Interviewer: The target here is a DUF3568 family protein from Verrucomicrobiota, and the binder is a 93-residue minibinder.
Target sequence: MKKLLAVIAVALGATLASGCYKNQEGRYKPGVPFSKDTIEGRYERPVDQVYEAAKATLVFNGALTGDNATAKVLTGNVNGRQLWVRVDEVEPRITRLQVQARRKGGRGDVDLAAEINTQIALRLR
Starting binder sequence: SRLEEIRRKLKELVREFEENPDDLEKIERDFEELRREFEEAAEELEREIDQNDDDENEEFAELLNELFKLQIKLESFYVIFREFRRALERLRQ

This is the structural model for those sequences.
Amino acid sequence: MKKLLAVIAVALGATLASGCYKNQEGRYKPGVPFSKDTIEGRYERPVDQVYEAAKATLVFNGALTGDNATAKVLTGNVNGRQLWVRVDEVEPRITRLQVQARRKGGRGDVDLAAEINTQIALRLR
Amino acid sequence: SRLEEIRRKLKELVREFEENPDDLEKIERDFEELRREFEEAAEELEREIDQNDDDENEEFAELLNELFKLQIKLESFYVIFREFRRALERLRQ
């Protein structure tokens, strides 16, 4: 009984806290440039739902400058920063969200990326 | 430049896929190699930006823009390629 409850709690925690995921079947998984400045979230939501939440968030906070529905990439301008957002399915029913905000000279603005990620997450409650 | 060479290789890979998709495994291997070349170029640019204190460097701004545009093209190709393979797999069933 206690072991079963512990397994359930770990599984629930991983689902709710955007836990670790495995690389799919040994395929090379494309990364996002400048991964050290990227805020990542995971959601048990359809890719399209996360993508639309991200789009709405960029529009609410600034301007949407690009929308590539095939690659599921959004670009925008928020507070003088370039926003770059990518959405993909990394596991069955698990959607990954990646957010970057960059200054003109290319340096990351992790605080803005984290704020945008938080606003997207609130839209997905 | 390095980004220009990667872009050229991607155009050739797209053409090969559209005109003669007989060896999908080769196309996938060529794409994975090209993606690795892109990641190396991205890491190099990241190091150069991190070593520069000029937040107004217009050359880096332009290179970064070109890098992300190329990344979108790479991702778009891979999405289309995977959908094509999945469609062929369904037809074999």
How does the starting design sit?

Designer: Helices 2 and 3 and the loop between them carry most of the interface. On helix 3, the binder's Leu64, Leu67 and Phe68 pack around the target's Phe34, with Phe68 also reaching Pro33, Trp84 and Arg102. On helix 2, Phe38 packs on the target's Pro33, while Glu46 pairs with Lys36. Loop acids face the target's Lys104 and Arg107. All of this is computed, not measured: the structures are models, and each change in binding is read from how a structure prediction model scores that variant's interface.

Interviewer: The first mutant puts larger rings on helix 3, L64F and I72F. How does it do?

Designer: Predicted binding is weaker, so the starting design stays the current lead. Leu64 packs on the target's Phe34 and Gly106; Phe64 keeps Phe34 but trades Gly106 for Arg102. Ile72 sits on Asn68 and Val73, whereas Phe72 packs on Ala71 instead. The pose shifts, and the binder's Phe68 loses Pro33 while Val79 loses Thr70. Perhaps the extra bulk fits poorly, though the pair can't be separated.

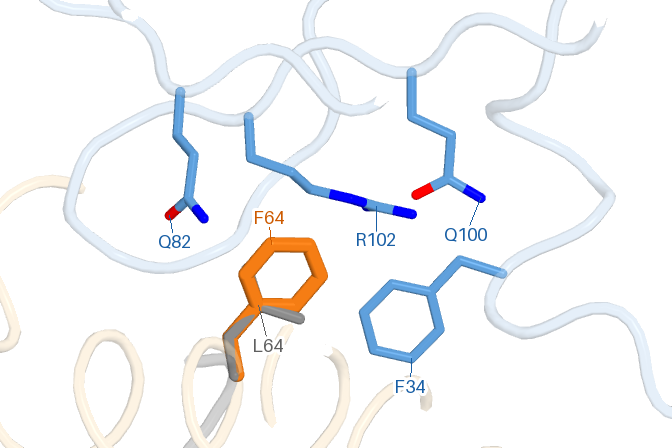
L64F beside the target's Phe34, Gln82, Gln100 and Arg102, with the old side chain in gray, the new one in orange and the target in blue. In every panel, a dashed line is a polar contact in that particular model; the discussion ignores those that don't recur across predictions.

Interviewer: Next, D55P in the loop, with F60L and N65K on helix 3?

Designer: This one is expected to be a stronger binder, and it becomes the current lead. Pro55 keeps the backbone-to-backbone hydrogen bond that Asp55 makes with the target's Gly105. Leu60 grazes Gly105 just as Phe60 does, and Lys65 comes near Gln82, where Asn65 has no steady partner. Asp50 also gains a hydrogen bond from its backbone to Arg107. These are small differences, and they don't show which change matters.

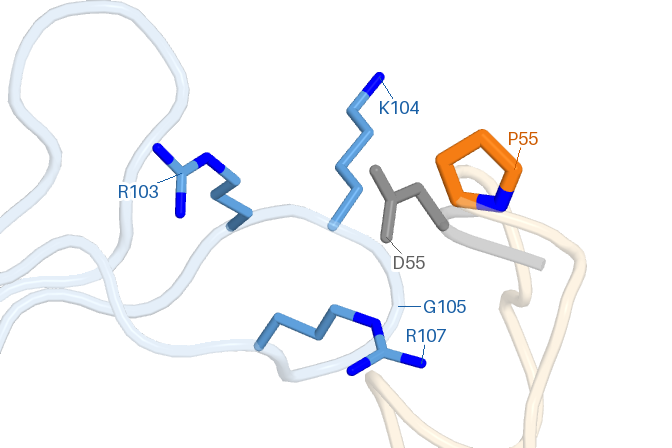
D55P in the loop, near the target's Arg103, Lys104, Gly105 and Arg107.

Interviewer: What about E39R on helix 2 together with N57E in the loop?

Designer: Predicted affinity decreases, and the current lead stands. Glu39 only grazes the target's Gly31, and Arg39 finds no steady partner. Glu57 stays lightly against Gly105, as Asn57 does, and also nears Lys104 without forming a salt bridge. Contacts this slight don't explain the drop.

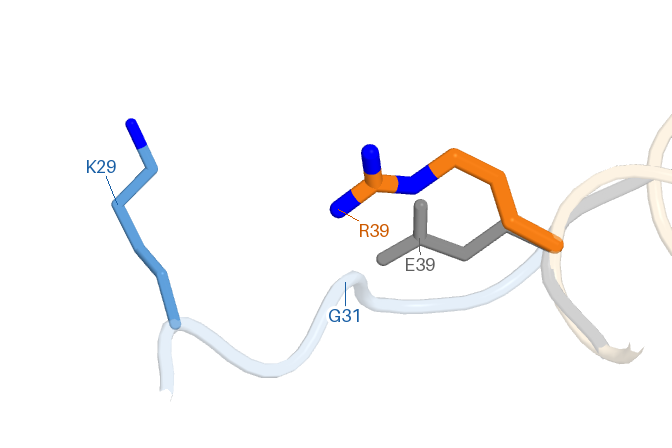
E39R on helix 2, near the target's Lys29 and Gly31.

Interviewer: Then two helix 3 positions at once, L64T and F68M?

Designer: It is expected to be a weaker binder, so nothing carries forward. Thr64 still packs on the target's Phe34 but gives up Arg102 and Gly106. Met68 holds the same Pro33, Phe34 and Trp84 as Phe68. Elsewhere, the binder's Leu45 comes off Phe34 and Pro55 loses its bond to Gly105. Glu58 gains a salt bridge with Lys104 as Glu56 loses one. Threonine's polarity may suit this greasy spot less, but the two changes come together.

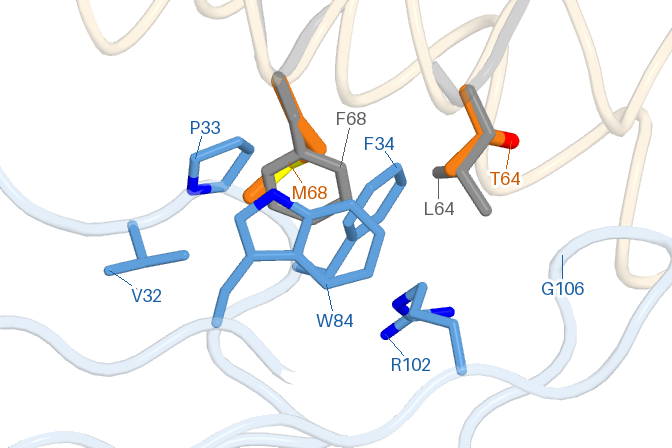
L64T and F68M, facing the target's Val32, Pro33, Phe34, Trp84, Arg102 and Gly106.

Interviewer: Position 64 again, now as L64V, with F84Y further along helix 3?

Designer: Predicted binding is stronger, and this mutant is the new current lead. Val64 keeps the target's Phe34 and Arg102 and leaves Gly106. Tyr84 brushes Ile8, where Phe84 has no steady contact. As the pose shifts, the binder's Phe68 adds Gln100, while Asp50 loses its backbone bond to Arg107 and Glu56 its salt bridge with Lys104. Valine may simply be a small, nonpolar fit, but the contacts don't settle it, and F84Y could contribute.

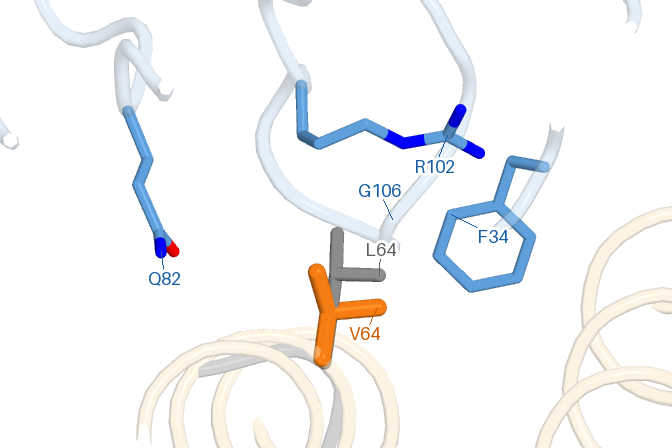
L64V on helix 3, beside the target's Phe34, Gln82, Arg102 and Gly106.

Interviewer: E39R returns, this time with V79P in the middle of helix 3. What happens?

Designer: A large loss: predicted binding is far weaker, and the current lead stays. Val79 packs on the target's Thr70, and Pro79 has no steady contact. Phe68 loses Gln100, and Ser76 loses its hydrogen bond to Asn68. Arg39 gives up only a light touch on Pro30. Asp50's backbone bond to Arg107 returns and Glu75 packs on Pro30, without making up the difference. Proline tends to break helices, which probably hurts here, though E39R is present too.

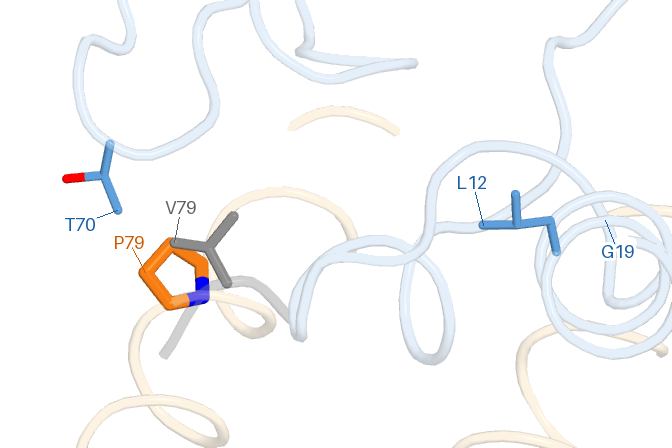
V79P on helix 3, near the target's Leu12, Gly19 and Thr70.

Interviewer: And three changes together: F38M, V79A and L91Y?

Designer: Predicted affinity decreases, so the current lead is unchanged. Phe38 packs on the target's Pro33, and Met38 has no steady contact. Ala79 still packs on Thr70, and position 91 touches nothing before or after. The shifted pose gives Glu46 a salt bridge with Arg102. Phe68 swaps Gln100 for Gln82, and Glu75 swaps Ala71 for a hydrogen bond to Tyr28. Losing the ring against Pro33 may contribute, but no single change is isolated.

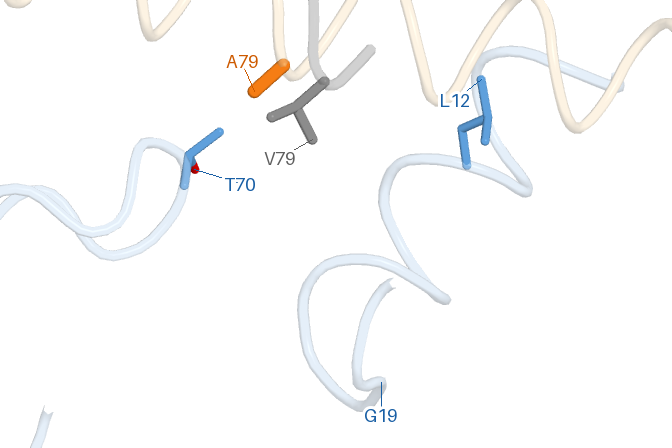
V79A on helix 3, near the target's Leu12, Gly19 and Thr70.

Interviewer: Now Q71W and S76E, both on helix 3?

Designer: It is expected to be a stronger binder, and it takes over as the current lead. Gln71 packs on the target's Pro33 and Trp84 and hydrogen-bonds to Trp84. Trp71 spreads over Gly31, Val32, Pro33, Val73 and Arg86, and its side chain hydrogen-bonds to the backbone of Gly31. Position 76 trades serine's hydrogen bond with Asn68 for packing on Thr70. There are costs: Glu75 leaves Ala71, and the binder's Arg85 comes near Arg27, a like charge. The large aromatic surface of Trp71 is a likely reason for the gain, though S76E comes with it.

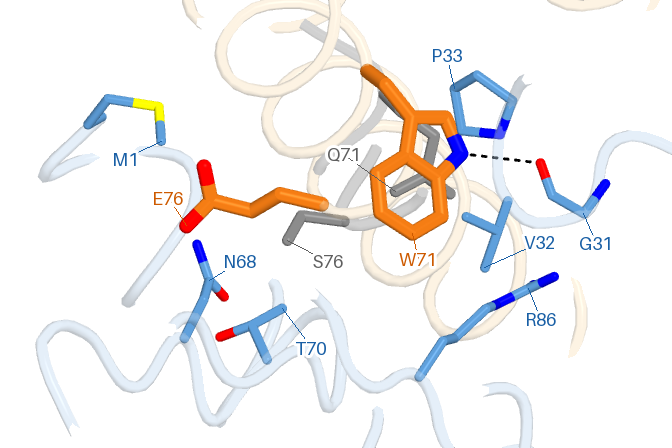
Q71W and S76E, facing the target's Met1, Gly31, Val32, Pro33, Asn68, Thr70 and Arg86.

Interviewer: What do E18T on helix 1 and E83M on helix 3 do?

Designer: Predicted binding is about the same, and the current lead stays. Glu18 packs on the target's Leu4, and its side chain hydrogen-bonds to the backbone of Met1; Thr18 has neither contact. Glu83's light touch on Ala11 and Thr15 goes with Met83. Arg85 also moves clear of Arg27, which may offset some of the loss.

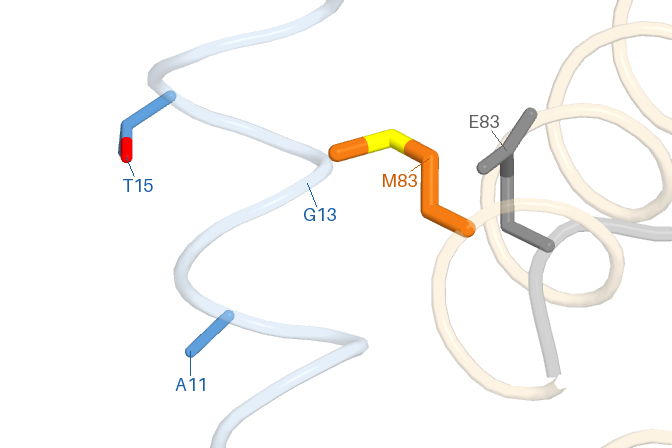
E83M on helix 3, near the target's Ala11, Gly13 and Thr15.

Interviewer: On helix 2, E32N and L45E?

Designer: No real change in predicted affinity, so the current lead holds. Asn32 loses a faint contact with the target's Arg27 and Tyr28. Leu45 packs on Phe34, which Glu45 only grazes. The binder's Ile49 now packs on Phe34 and Val64 on Trp84, while Ala61 leaves Gly105. Ile49 may be covering for the missing leucine.

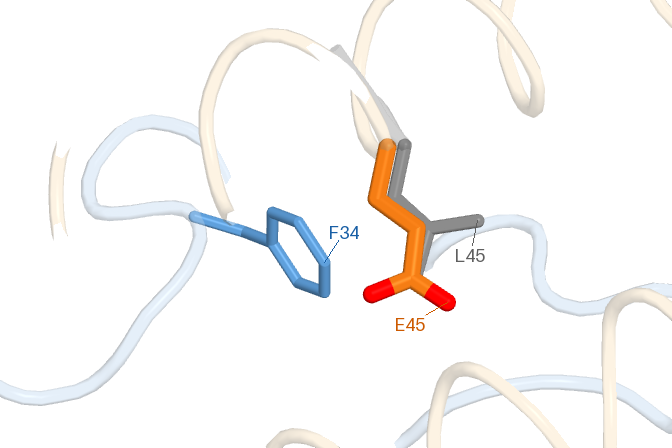
L45E on helix 2, beside the target's Phe34.

Interviewer: A42M and I80F both add bulk. What follows?

Designer: The prediction barely moves, and the current lead remains. Met42 packs on the target's Pro33 and Phe34, where Ala42 only grazes Phe34. Phe80 keeps Thr70 but trades Leu4 and Ile8 for Met1 and Leu5. Meanwhile Ala61 loses Gly105, Val64 loses Phe34 and Leu67 loses Pro33, so gains and losses may cancel.

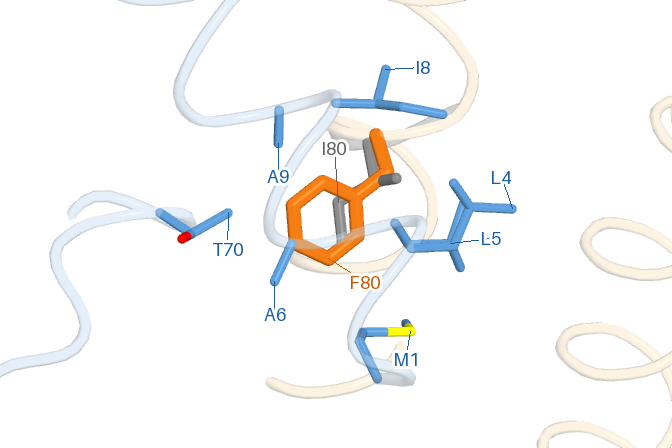
I80F on helix 3, among the target's Met1, Leu4, Leu5, Ala6, Ile8, Ala9 and Thr70.

Interviewer: E56Y in the loop with K65Q on helix 3?

Designer: Predicted binding is level with the current lead, which stays. Tyr56 still grazes the target's Gly105 but no longer Lys104. Gln65 keeps Lys65's packing on Gln82 and adds Trp84. Phe68 gains Arg102 as Val64 loses Phe34. Neither original side chain looks essential.

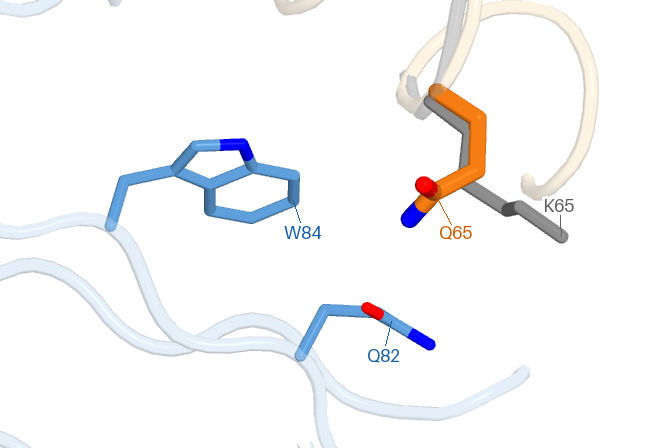
K65Q on helix 3, beside the target's Gln82 and Trp84.

Interviewer: Toward the end of helix 3, A87M and R90L?

Designer: Again about equal in predicted affinity, with the current lead kept. Met87 packs on the target's Ala11 just as Ala87 does. Arg90 packs on Thr15 and Ser18 and hydrogen-bonds to Ser18, and Leu90 loses all of that. The contacts don't say why the loss costs so little.

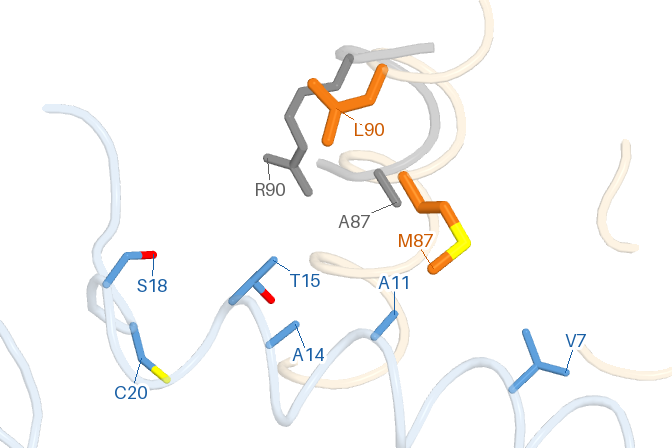
A87M and R90L, near the target's Val7, Ala11, Ala14, Thr15, Ser18 and Cys20.

Interviewer: F68E places a charge on helix 3, alongside Q93Y at the tail. The result?

Designer: Predicted binding is weaker, and the current lead stays. Phe68 packs on the target's Val32, Pro33, Phe34, Trp84 and Gln100. Glu68 keeps only Trp84 of these, adding a hydrogen bond to it and packing on Thr75. Position 93 has no steady contact either way. Glu46 switches its salt bridge from Lys36 to Arg102. A charged side chain probably suits this nonpolar pocket badly.

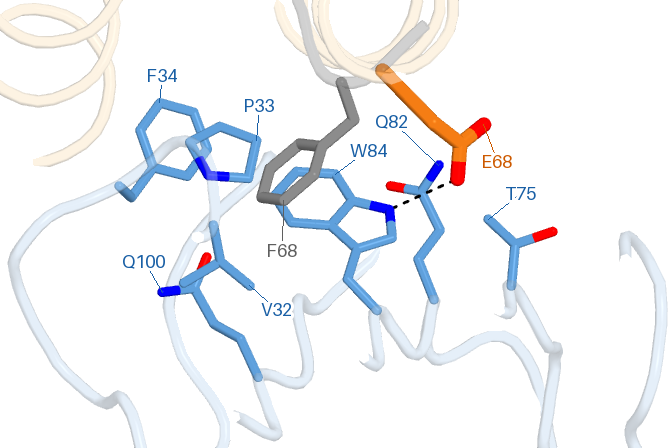
F68E on helix 3, facing the target's Val32, Pro33, Phe34, Thr75, Gln82, Trp84 and Gln100.

Interviewer: Y78M and R82Q, also on helix 3?

Designer: Predicted affinity is essentially unchanged, and the current lead holds. Tyr78 packs on the target's Tyr28; Met78 does too, and adds Pro30. Position 82 has no steady partner before or after. Methionine seems able to stand in for the ring here.

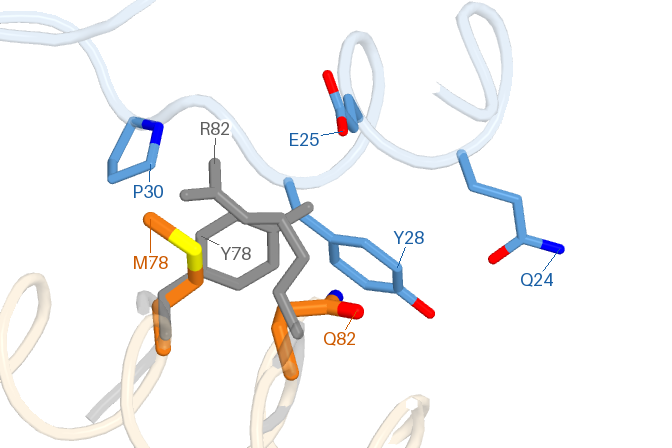
Y78M and R82Q, near the target's Gln24, Glu25, Tyr28 and Pro30.

Interviewer: E46T on helix 2, N52Y in the loop and V64I on helix 3?

Designer: This mutant is expected to be a weaker binder, so the current lead is kept. Thr46 still packs on the target's Phe34 but loses Lys36 and its salt bridge, along with the like charge near Asp37. Tyr52 keeps the backbone hydrogen bond to Arg107. Ile64 leaves Phe34 and Arg102 for Gly106. The lost charge pairing may matter, but so may position 64.

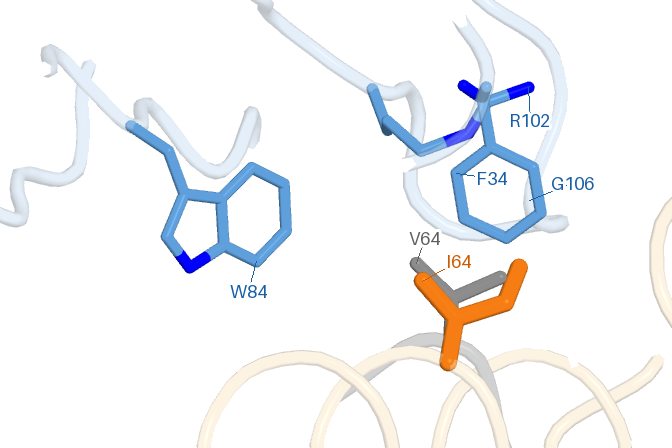
V64I on helix 3, beside the target's Phe34, Trp84, Arg102 and Gly106.

Interviewer: Two changes that keep their charge, E32D and R35K on helix 2?

Designer: Predicted binding is about the same, and the current lead stays. Asp32 loses Glu32's light touch on the target's Arg27 and Tyr28. Lys35 only grazes Pro30, where Arg35 packs on both Tyr28 and Pro30. Arg85 also moves away from Arg27, which may compensate.

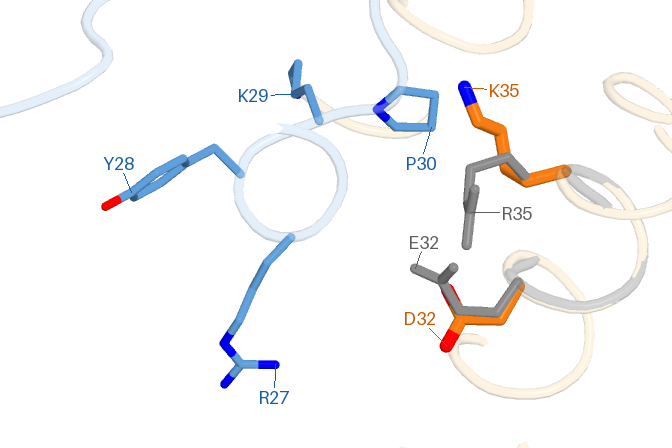
E32D and R35K, near the target's Arg27, Tyr28, Lys29 and Pro30.

Interviewer: And E75D with R86Y on helix 3?

Designer: There is no clear shift in predicted affinity, so the current lead remains. Glu75 forms a salt bridge with the target's Arg86; the shorter Asp75 packs on Ala71 instead. The binder's own Arg86 packs on the target's Tyr21, while Tyr86 packs on and hydrogen-bonds to Ser18. New contacts may stand in for old ones.

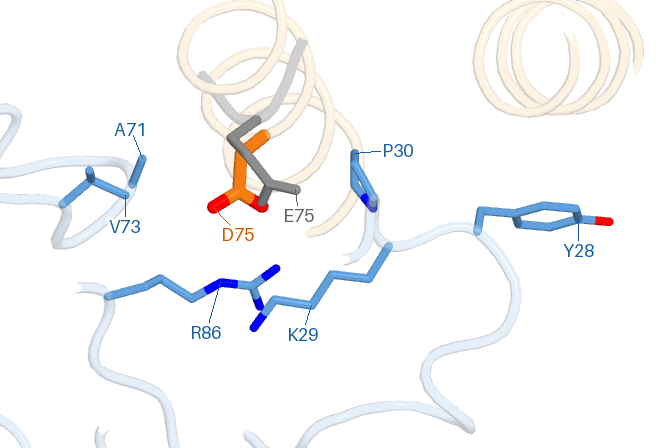
E75D on helix 3, near the target's Tyr28, Lys29, Pro30, Ala71, Val73 and Arg86.

Interviewer: So which design ends up best?

Designer: The one carrying D55P, F60L, N65K, L64V, F84Y, Q71W and S76E. Its predicted binding is far stronger than the starting design's, and the modelled interface is confident. Whether it really binds is unknown.
Final binder sequence: SRLEEIRRKLKELVREFEENPDDLEKIERDFEELRREFEEAAEELEREIDQNDDPENEELAELVKELFKLWIKLEEFYVIFREYRRALERLRQ

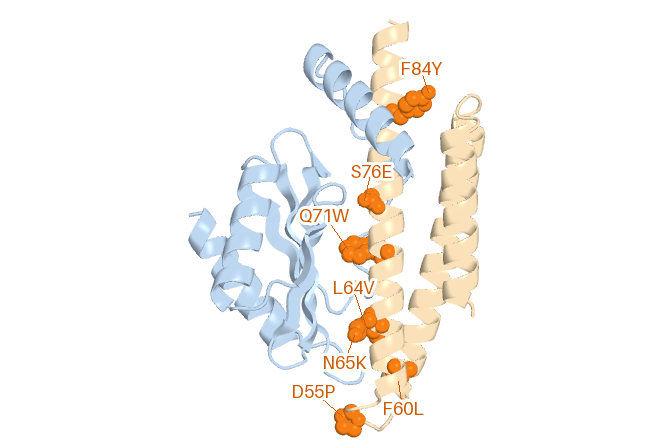
The whole final complex, with the target in pale blue, the binder in pale orange and the side chains that differ from the start as orange spheres.

Interviewer: What does this target want from a binder?

Designer: The predictions favor a nonpolar helix 3 face against the target's Phe34, Pro33 and Trp84. Position 68 wants phenylalanine: the mutants with methionine or glutamate there both lose, though each carries a second change. Position 64 seems to favor valine over leucine, phenylalanine, threonine or isoleucine, again always in combination. At 71, a broad aromatic such as tryptophan looks valuable across Gly31 to Pro33, and on helix 2 Phe38 is probably worth keeping against Pro33. An acid at 46 suits Lys36, though that rests on one combined mutant. Avoid proline within helix 3, as at 79, even though the loop accepts it at 55. Be wary of arginine at 39, which appears in two weaker mutants. Positions 18, 32, 35, 45, 56, 75, 78, 80, 86, 87 and 90 tolerate the changes tried here, so they leave room to adjust other properties.